Nanobody substitutions against a SAM domain protein

How does a binder grip a surface that is both greasy and acidic? This site on a SAM domain-containing protein from Emiliania huxleyi sets aromatic and aliphatic side chains among glutamates and aspartates. A nanobody must cover the nonpolar groups while leaving the carboxylates water or a polar partner.

Target sequence: MRGRRLFELLPDGRTVHKEAPPDNGGMAAVAEALGRIGLQSYAAAFDSEGYDDIEFLLGLDSAERAAVATATGMDAKPGHAGKWVKFGFGEP

Starting nanobody: QVQLVESGGGLVQAGGSLRLSCAASGRTFILYAMGWFRQAQGKEREFVATIGWRGRDIYYTNSVKGRFTISRDDATNTVYLQMNSLKPEDTAIYYCAAIPESRRSFIPDPGGYTYWGQGTQVTVSS

Computed backbone of the complex, before any changes:
Amino acid sequence: MRGRRLFELLPDGRTVHKEAPPDNGGMAAVAEALGRIGLQSYAAAFDSEGYDDIEFLLGLDSAERAAVATATGMDAKPGHAGKWVKFGFGEP
Amino acid sequence: QVQLVESGGGLVQAGGSLRLSCAASGRTFILYAMGWFRQAQGKEREFVATIGWRGRDIYYTNSVKGRFTISRDDATNTVYLQMNSLKPEDTAIYYCAAIPESRRSFIPDPGGYTYWGQGTQVTVSS
């Protein structure tokens, strides 16, 4: 089974089961994106910290990317952290 | 690795108000979904409210809608539960809970949350 189970609260407080979100490639997509920017060595840390959703990661701002850098250990290498925080998966 | 500490519980008369706080420490509070749960004596832990990343996806259990408000302040790593019009039935230990937003799978399932505080007691007298 792909994805995660979801549910939705209705305005009257009842819950309904929602279809799980589509699989967007998971860690395969994240690892590929990291490789394009020379940060593929962090893929295991992204996986272990739960950063396996490429669309979620693409939507982060710089402050949020800084939180990811801290959680994944990038802060130990300021050049890696700086590139990730400033550009995410983009080009400088 | 998040530590959560609740505060603001106490004894209050029916109709009164309390504001619970949950101070988070750790690396990545800004990316967590946060929730409040409660457990009355002799009962299972139950969902109260949740708030997601960037203050999105706010949900309440039906019995607290219109009376309780969840909010978050990412600058201070704190989530709040404002509880108004309190009833004796609201008496419980209130727990703060957290999970990374990217791993959020179930609401109101407590098993979907990774980190928990120690709880703070709320007692509402008639």

Nothing here is measured: all structures and outcomes are computed predictions. Numbering runs sequentially along each chain, without an antibody numbering scheme. Target residues are labelled as such; all others belong to the nanobody. Each variant is compared with the baseline, the best design so far, and is carried forward only if it improves on it.

1. Q: In CDR1, T28 rests on target A67 and I30 on target E64. What do T28→M and I30→Y do together? A: Predicted affinity decreases, and the starting design stays as the baseline. The variant has no reliable pose. Both new side chains are larger and may crowd the target helix.

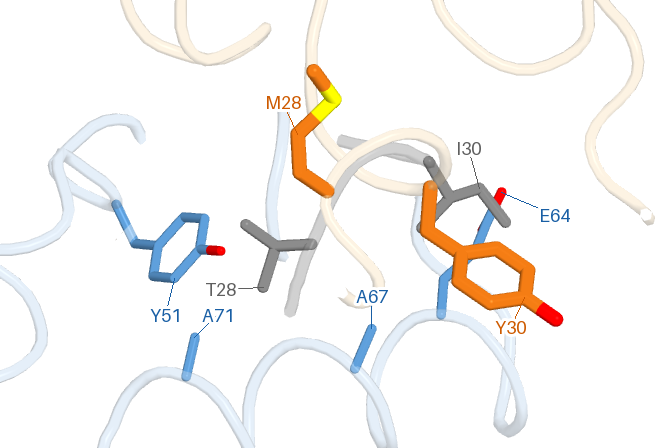
I30→Y and T28→M near target Y51, E64, A67 and A71, with old side chains gray, new ones orange and target residues blue. Here and below, any dashes link polar atoms that lie close in one sampled model; the discussion ignores those that don't recur across predictions.

2. Q: L31 packs against target Y51, E64 and A67, while F106 in CDR3 lies against target R5. What follows from L31→F with F106→R? A: The pair lowers predicted affinity and leaves the binding geometry uncertain. A rigid ring may fit poorly where leucine sat, or the new arginine may repel target R5.

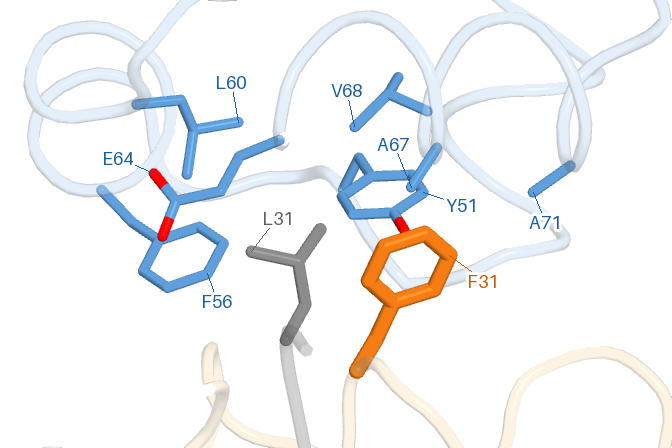
L31→F among target Y51, F56, L60, E64 and A67.

3. Q: I30 contacts target E64, and D109 in CDR3 has no steady partner. How do I30→L and D109→E fare? A: Predicted affinity increases, making this the baseline. L30 still meets target E64, E109 remains unengaged, and Y59 loses target L9. These contacts do not explain the gain.

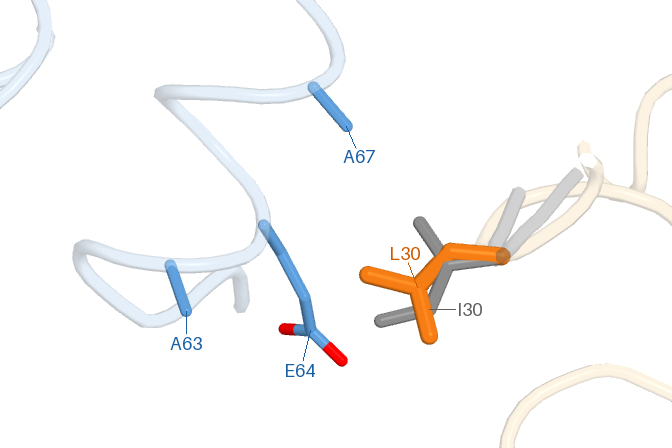
I30→L beside target A63, E64 and A67.

4. Q: L30 lies on target E64, Y59 in CDR2 now lies on target F7, and R104 in CDR3 makes no steady contact. What about L30→I, Y59→F and R104→S? A: Predicted affinity decreases, with no dependable pose. Removing a positive charge near an acidic site could matter, but the three substitutions cannot be separated.

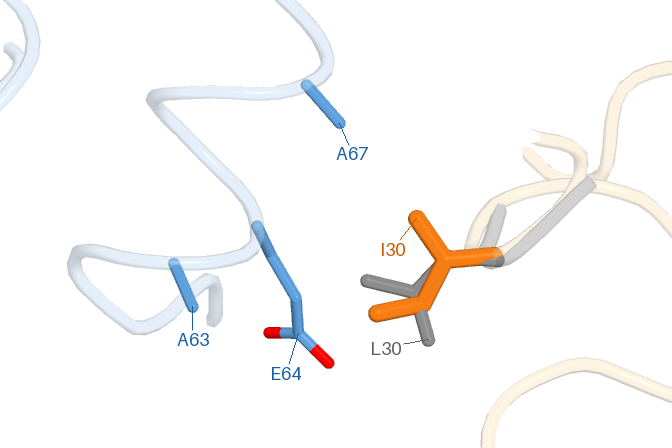
L30→I with target A63, E64 and A67.

5. Q: T28 grazes target A67, and L30 packs against target E64. What is the effect of T28→V and L30→A? A: A large decrease in predicted affinity follows. The complex is too uncertain to inspect, though alanine plausibly offers too little surface to cover the helix.

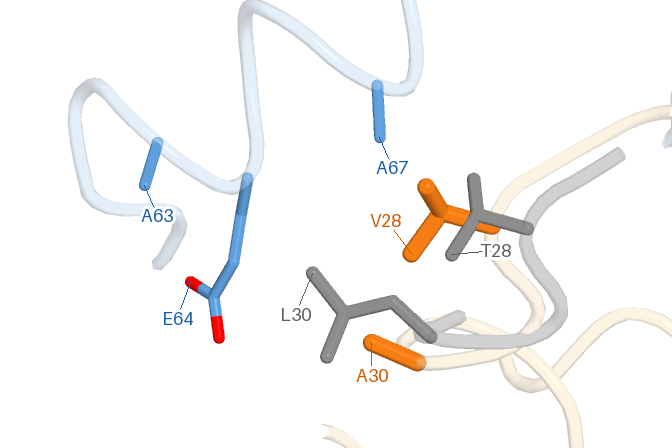
L30→A and T28→V alongside target A63, E64 and A67.

6. Q: In CDR3, P100 brushes target E49 and P108 sits against target T15. What happens with P100→F and P108→L? A: Predicted affinity decreases sharply, and no clear docking emerges. Proline restricts the backbone, so replacing both may loosen the loop; the added bulk could also interfere.

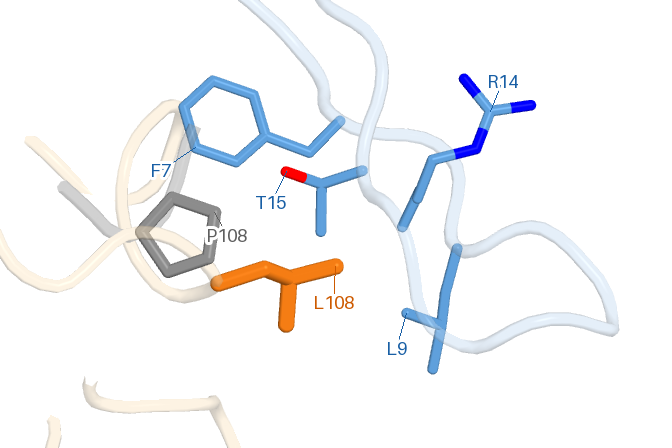
P108→L near target F7, L9, R14 and T15.

7. Q: W53 in CDR2 covers target F56, L60 and E64, and hydrogen-bonds to that glutamate. Y59 meets target F7, P100 skims target E49, and F106 skims target R5, F7 and H17. How do W53→A, Y59→I, P100→H and F106→Y perform? A: They greatly decrease predicted affinity and yield no trustworthy pose. Losing tryptophan is the leading suspect, since alanine supplies neither its broad ring nor its hydrogen-bond donor.

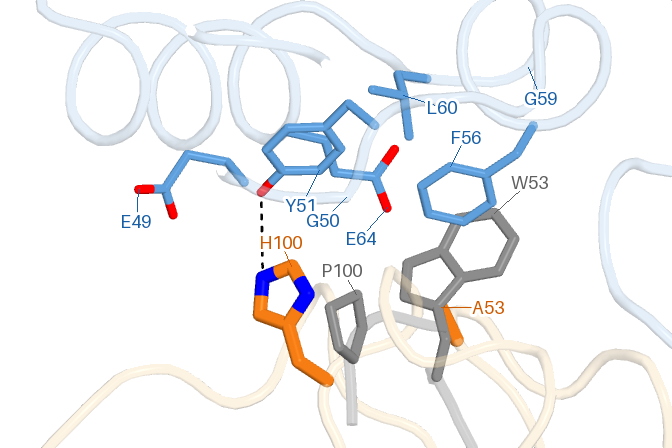
W53→A and P100→H with target E49, Y51, F56, L60 and E64.

8. Q: L30 touches target E64, L31 touches target Y51, L60 and E64, and Y59 touches target F7. What comes of L30→V, L31→R and Y59→F? A: Again predicted affinity decreases steeply, without a settled pose. Although the site is acidic, arginine at 31 may be forced into its nonpolar part, where burying a charge is costly.

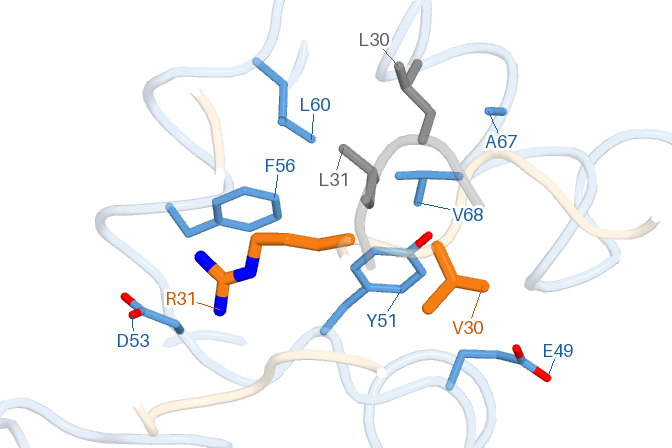
L31→R and L30→V near target E49, Y51, F56 and L60.

9. Q: E101 and S102 in CDR3 both pack against target F56. E101 also forms a salt bridge with target R4, S102 hydrogen-bonds to the backbone of target G50, and F106 lightly contacts target R5, F7 and H17. What do E101→G, S102→G and F106→I bring? A: Predicted affinity decreases, and placement becomes unreliable. Glycines give up these side-chain interactions, which may matter in this baseline, but F106→I could also be responsible.

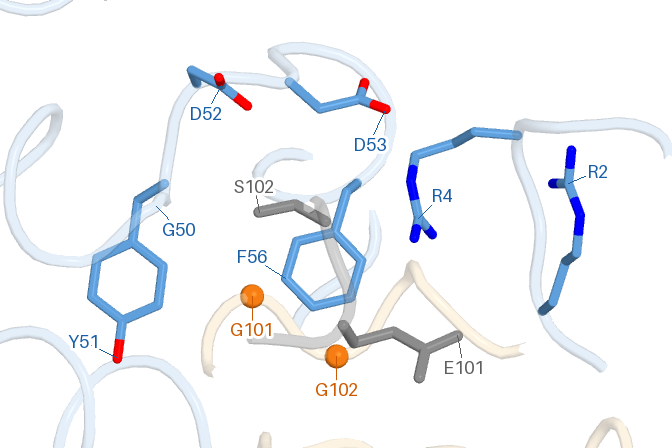
S102→G and E101→G overlaid on the earlier design's pose, with target R4, G50 and F56.

10. Q: L30 rests on target E64, L31 on target Y51, L60 and E64, and P100 only faintly on target E49. What results from L30→I, L31→M and P100→I? A: The combination decreases predicted affinity and gives no firm pose. All three replacements are nonpolar, so shape or flexibility is a likelier cause than polarity.

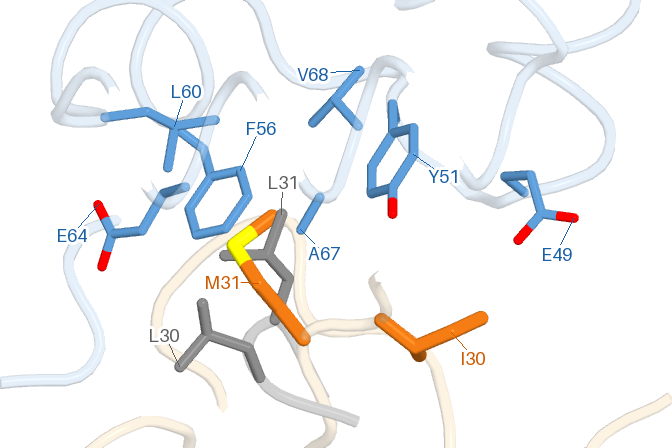
L31→M and L30→I overlaid on the earlier design's pose, with target Y51, L60, E64 and A67.

11. Q: L31 contacts target Y51, L60 and E64, D57 in CDR2 has no regular partner, and P100 grazes target E49. What about L31→N, D57→W and P100→Q? A: Predicted affinity decreases, and the pose shifts. N31 and Q100 hydrogen-bond to the backbone of target E49, N31 packs against target Y51 and F56, and W57 brushes target G3. L30 gains target Y51, F56 and L60, but W53 leaves target F56 and L60, and E101 leaves target F56. The new bonds apparently fail to repay the displaced packing.

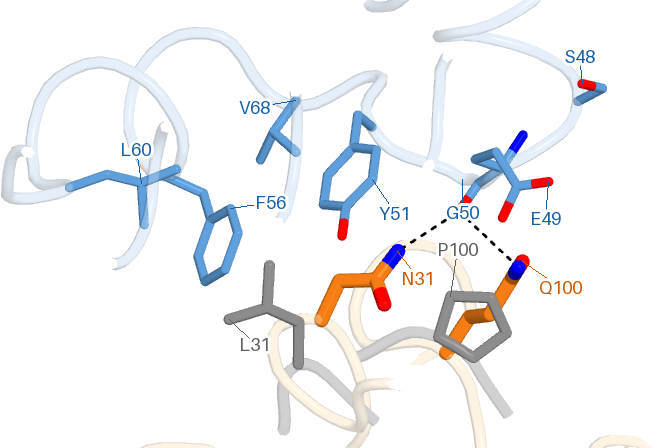
L31→N and P100→Q with target E49, Y51, F56 and L60.

12. Q: L31 sits against target Y51, L60 and E64, whereas neither D57 nor R104 holds a steady contact. How do L31→A, D57→R and R104→P fare? A: The decrease in predicted affinity is large, and the pose is unresolved. Alanine may leave a gap over the nonpolar patch, and proline may distort CDR3.

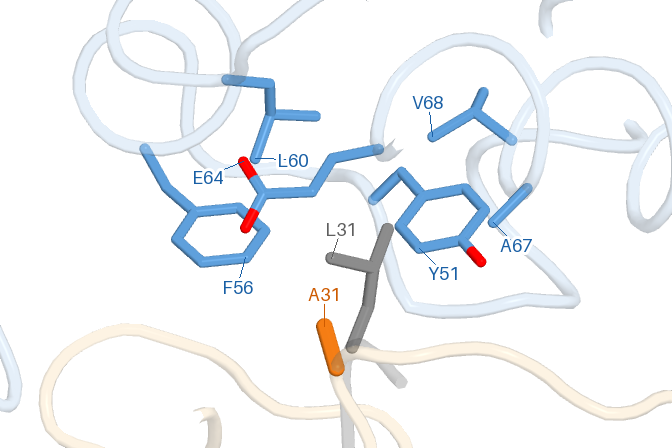
L31→A overlaid on the earlier design's pose, with target Y51, F56, L60 and V68.

13. Q: L30 meets target E64, P100 skims target E49, and I107 in CDR3 lacks a steady partner. What do L30→I, P100→L and I107→T do? A: Predicted affinity increases, and this variant becomes the baseline. I30 spans target E64 and A67, L100 packs against target G50 and Y51, and T107 grazes target F7, while W53 loses its hydrogen bond to target E64. Leucine's reach toward the tyrosine may help, though no substitution is isolated. L30→I also appears in variants 4 and 10, so it guarantees no gain.

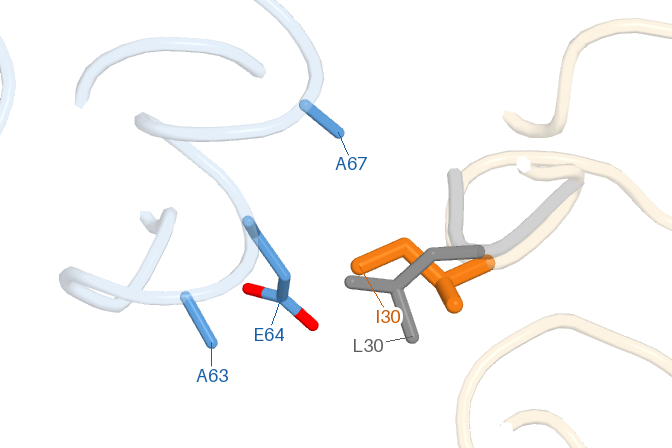
L30→I next to target A63, E64 and A67.

14. Q: L31 now contacts target Y51, F56, L60 and E64, R104 has no steady contact, and F106 lies against target R5, E8 and K18. What follows from L31→M, R104→D and F106→L? A: Predicted affinity decreases greatly, with no credible pose. Every variant replacing L31 has lost ground, suggesting that leucine's shape matters, but the charge reversal and lost ring are also candidates.

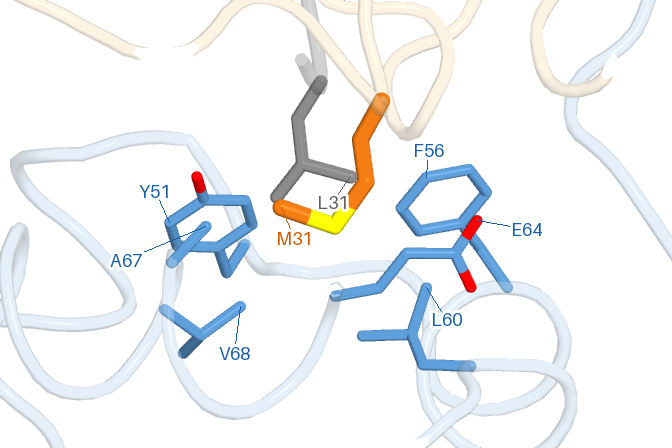
L31→M amid target Y51, F56, L60 and E64.

15. Q: R27 in CDR1 forms a salt bridge with target E49. R54 in CDR2 forms one with target E64 and hydrogen-bonds to the backbone of target G59. L100 touches target G50 and Y51, and E101 touches target F56. What about R27→E, R54→K, L100→R and E101→N? A: Together they cause a steep decrease in predicted affinity, leaving the pose in doubt. E27 may repel target E49, lysine may not reproduce arginine's bridging, and R100 brings charge to a packing position.

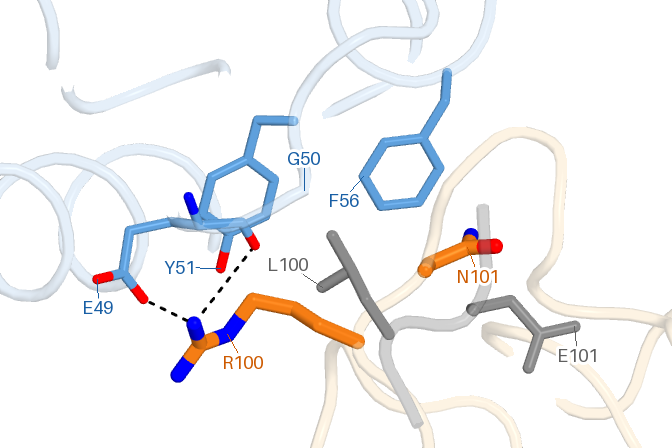
L100→R and E101→N near target E49, G50, Y51 and F56.

16. Q: E101 and S102 lie against target F56, while A33 in CDR1 and T114 in CDR3 have no steady partners. What comes of A33→S, E101→G, S102→G and T114→W? A: Predicted affinity increases, giving a new baseline with a shifted pose. W114 packs against target G50, the glycines only brush target F56, and S33 stays unengaged. Q1 gains a backbone hydrogen bond to target E49, I30 reaches target A63, and L31 reaches target A67. R27 loses its salt bridge, L31 leaves target F56, and N62 leaves target D12. The glycines may let the nanobody reseat, but given variant 9, any benefit probably depends on the surrounding sequence.

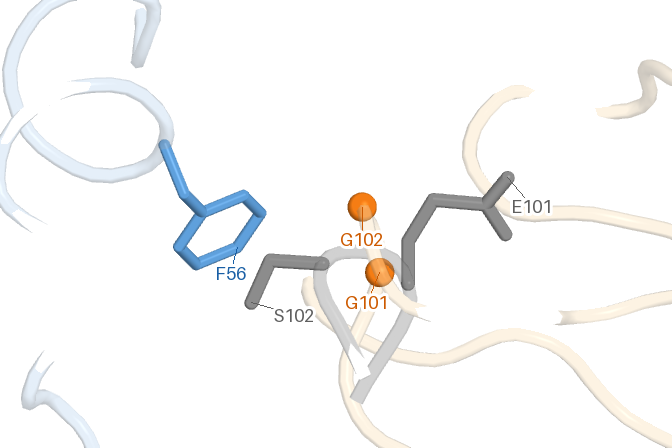
S102→G and E101→G beside target F56, with the old binder overlaid on the new pose.

17. Q: Within CDR3, I99 grazes target E19, G101 grazes target F56, E109 has no steady contact, and W114 rests on target G50. What do I99→V, G101→Q, E109→D and W114→T do? A: Predicted affinity decreases sharply. Q101 packs against target F56, but V99, D109 and T114 hold no steady contacts. The pose shifts: R27, L31 and N62 recover the contacts lost in variant 16, while Q1, I30 and L31 give up those gained. This reversal suggests that W114, G101 or both support the baseline's pose.

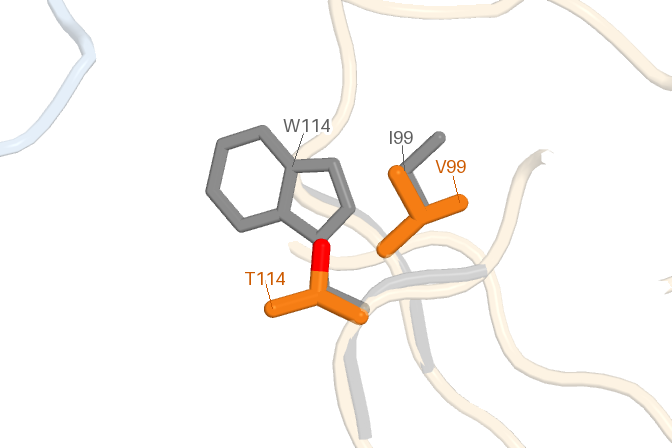
W114→T and I99→V with the old binder overlaid on the new pose, and no target residue close enough to draw.

The best design is variant 16, which builds on variants 3 and 13. Its predicted affinity is far above the start's, and its modelled interface is moderately confident. It carries A33→S, P100→L, E101→G, S102→G, I107→T, D109→E and T114→W, with position 30 back at isoleucine.

Final nanobody: QVQLVESGGGLVQAGGSLRLSCAASGRTFILYSMGWFRQAQGKEREFVATIGWRGRDIYYTNSVKGRFTISRDDATNTVYLQMNSLKPEDTAIYYCAAILGGRRSFTPEPGGYWYWGQGTQVTVSS

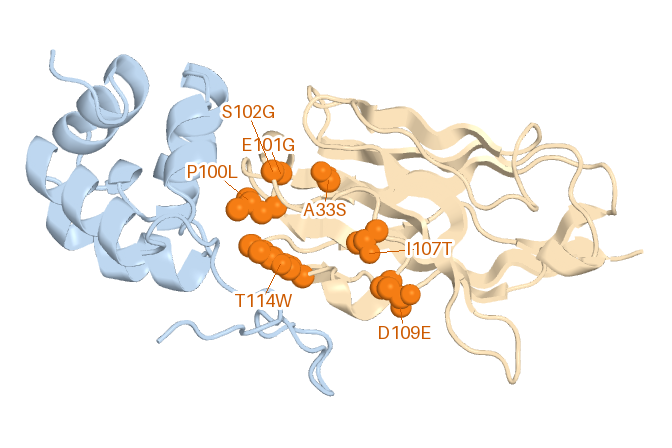
The final complex, with the target pale blue, the binder pale orange and side chains that differ from the start shown as orange spheres.

What does this target want? The predictions favor nonpolar cover over target Y51, F56 and L60, supplied by leucines at 31 and 100 and tryptophan at 53. T28 and an isoleucine or leucine at 30 follow the helix bearing target E64 and A67. Tryptophan at 114 lies over target G50, in a design with glycines at 101 and 102.

Around this core, the predictions favor hydrogen-bond donors and positive charges. W53 bonds to target E64, R54 links target E64 with the backbone of target G59, R103 forms salt bridges with target E19 and D52, and Q1 makes a backbone hydrogen bond to target E49.

The predictions argue against replacing L31, shrinking positions 30, 53 or 114, putting charge at 100, or disturbing R54. Because every variant combines substitutions, these preferences remain inferences about individual positions.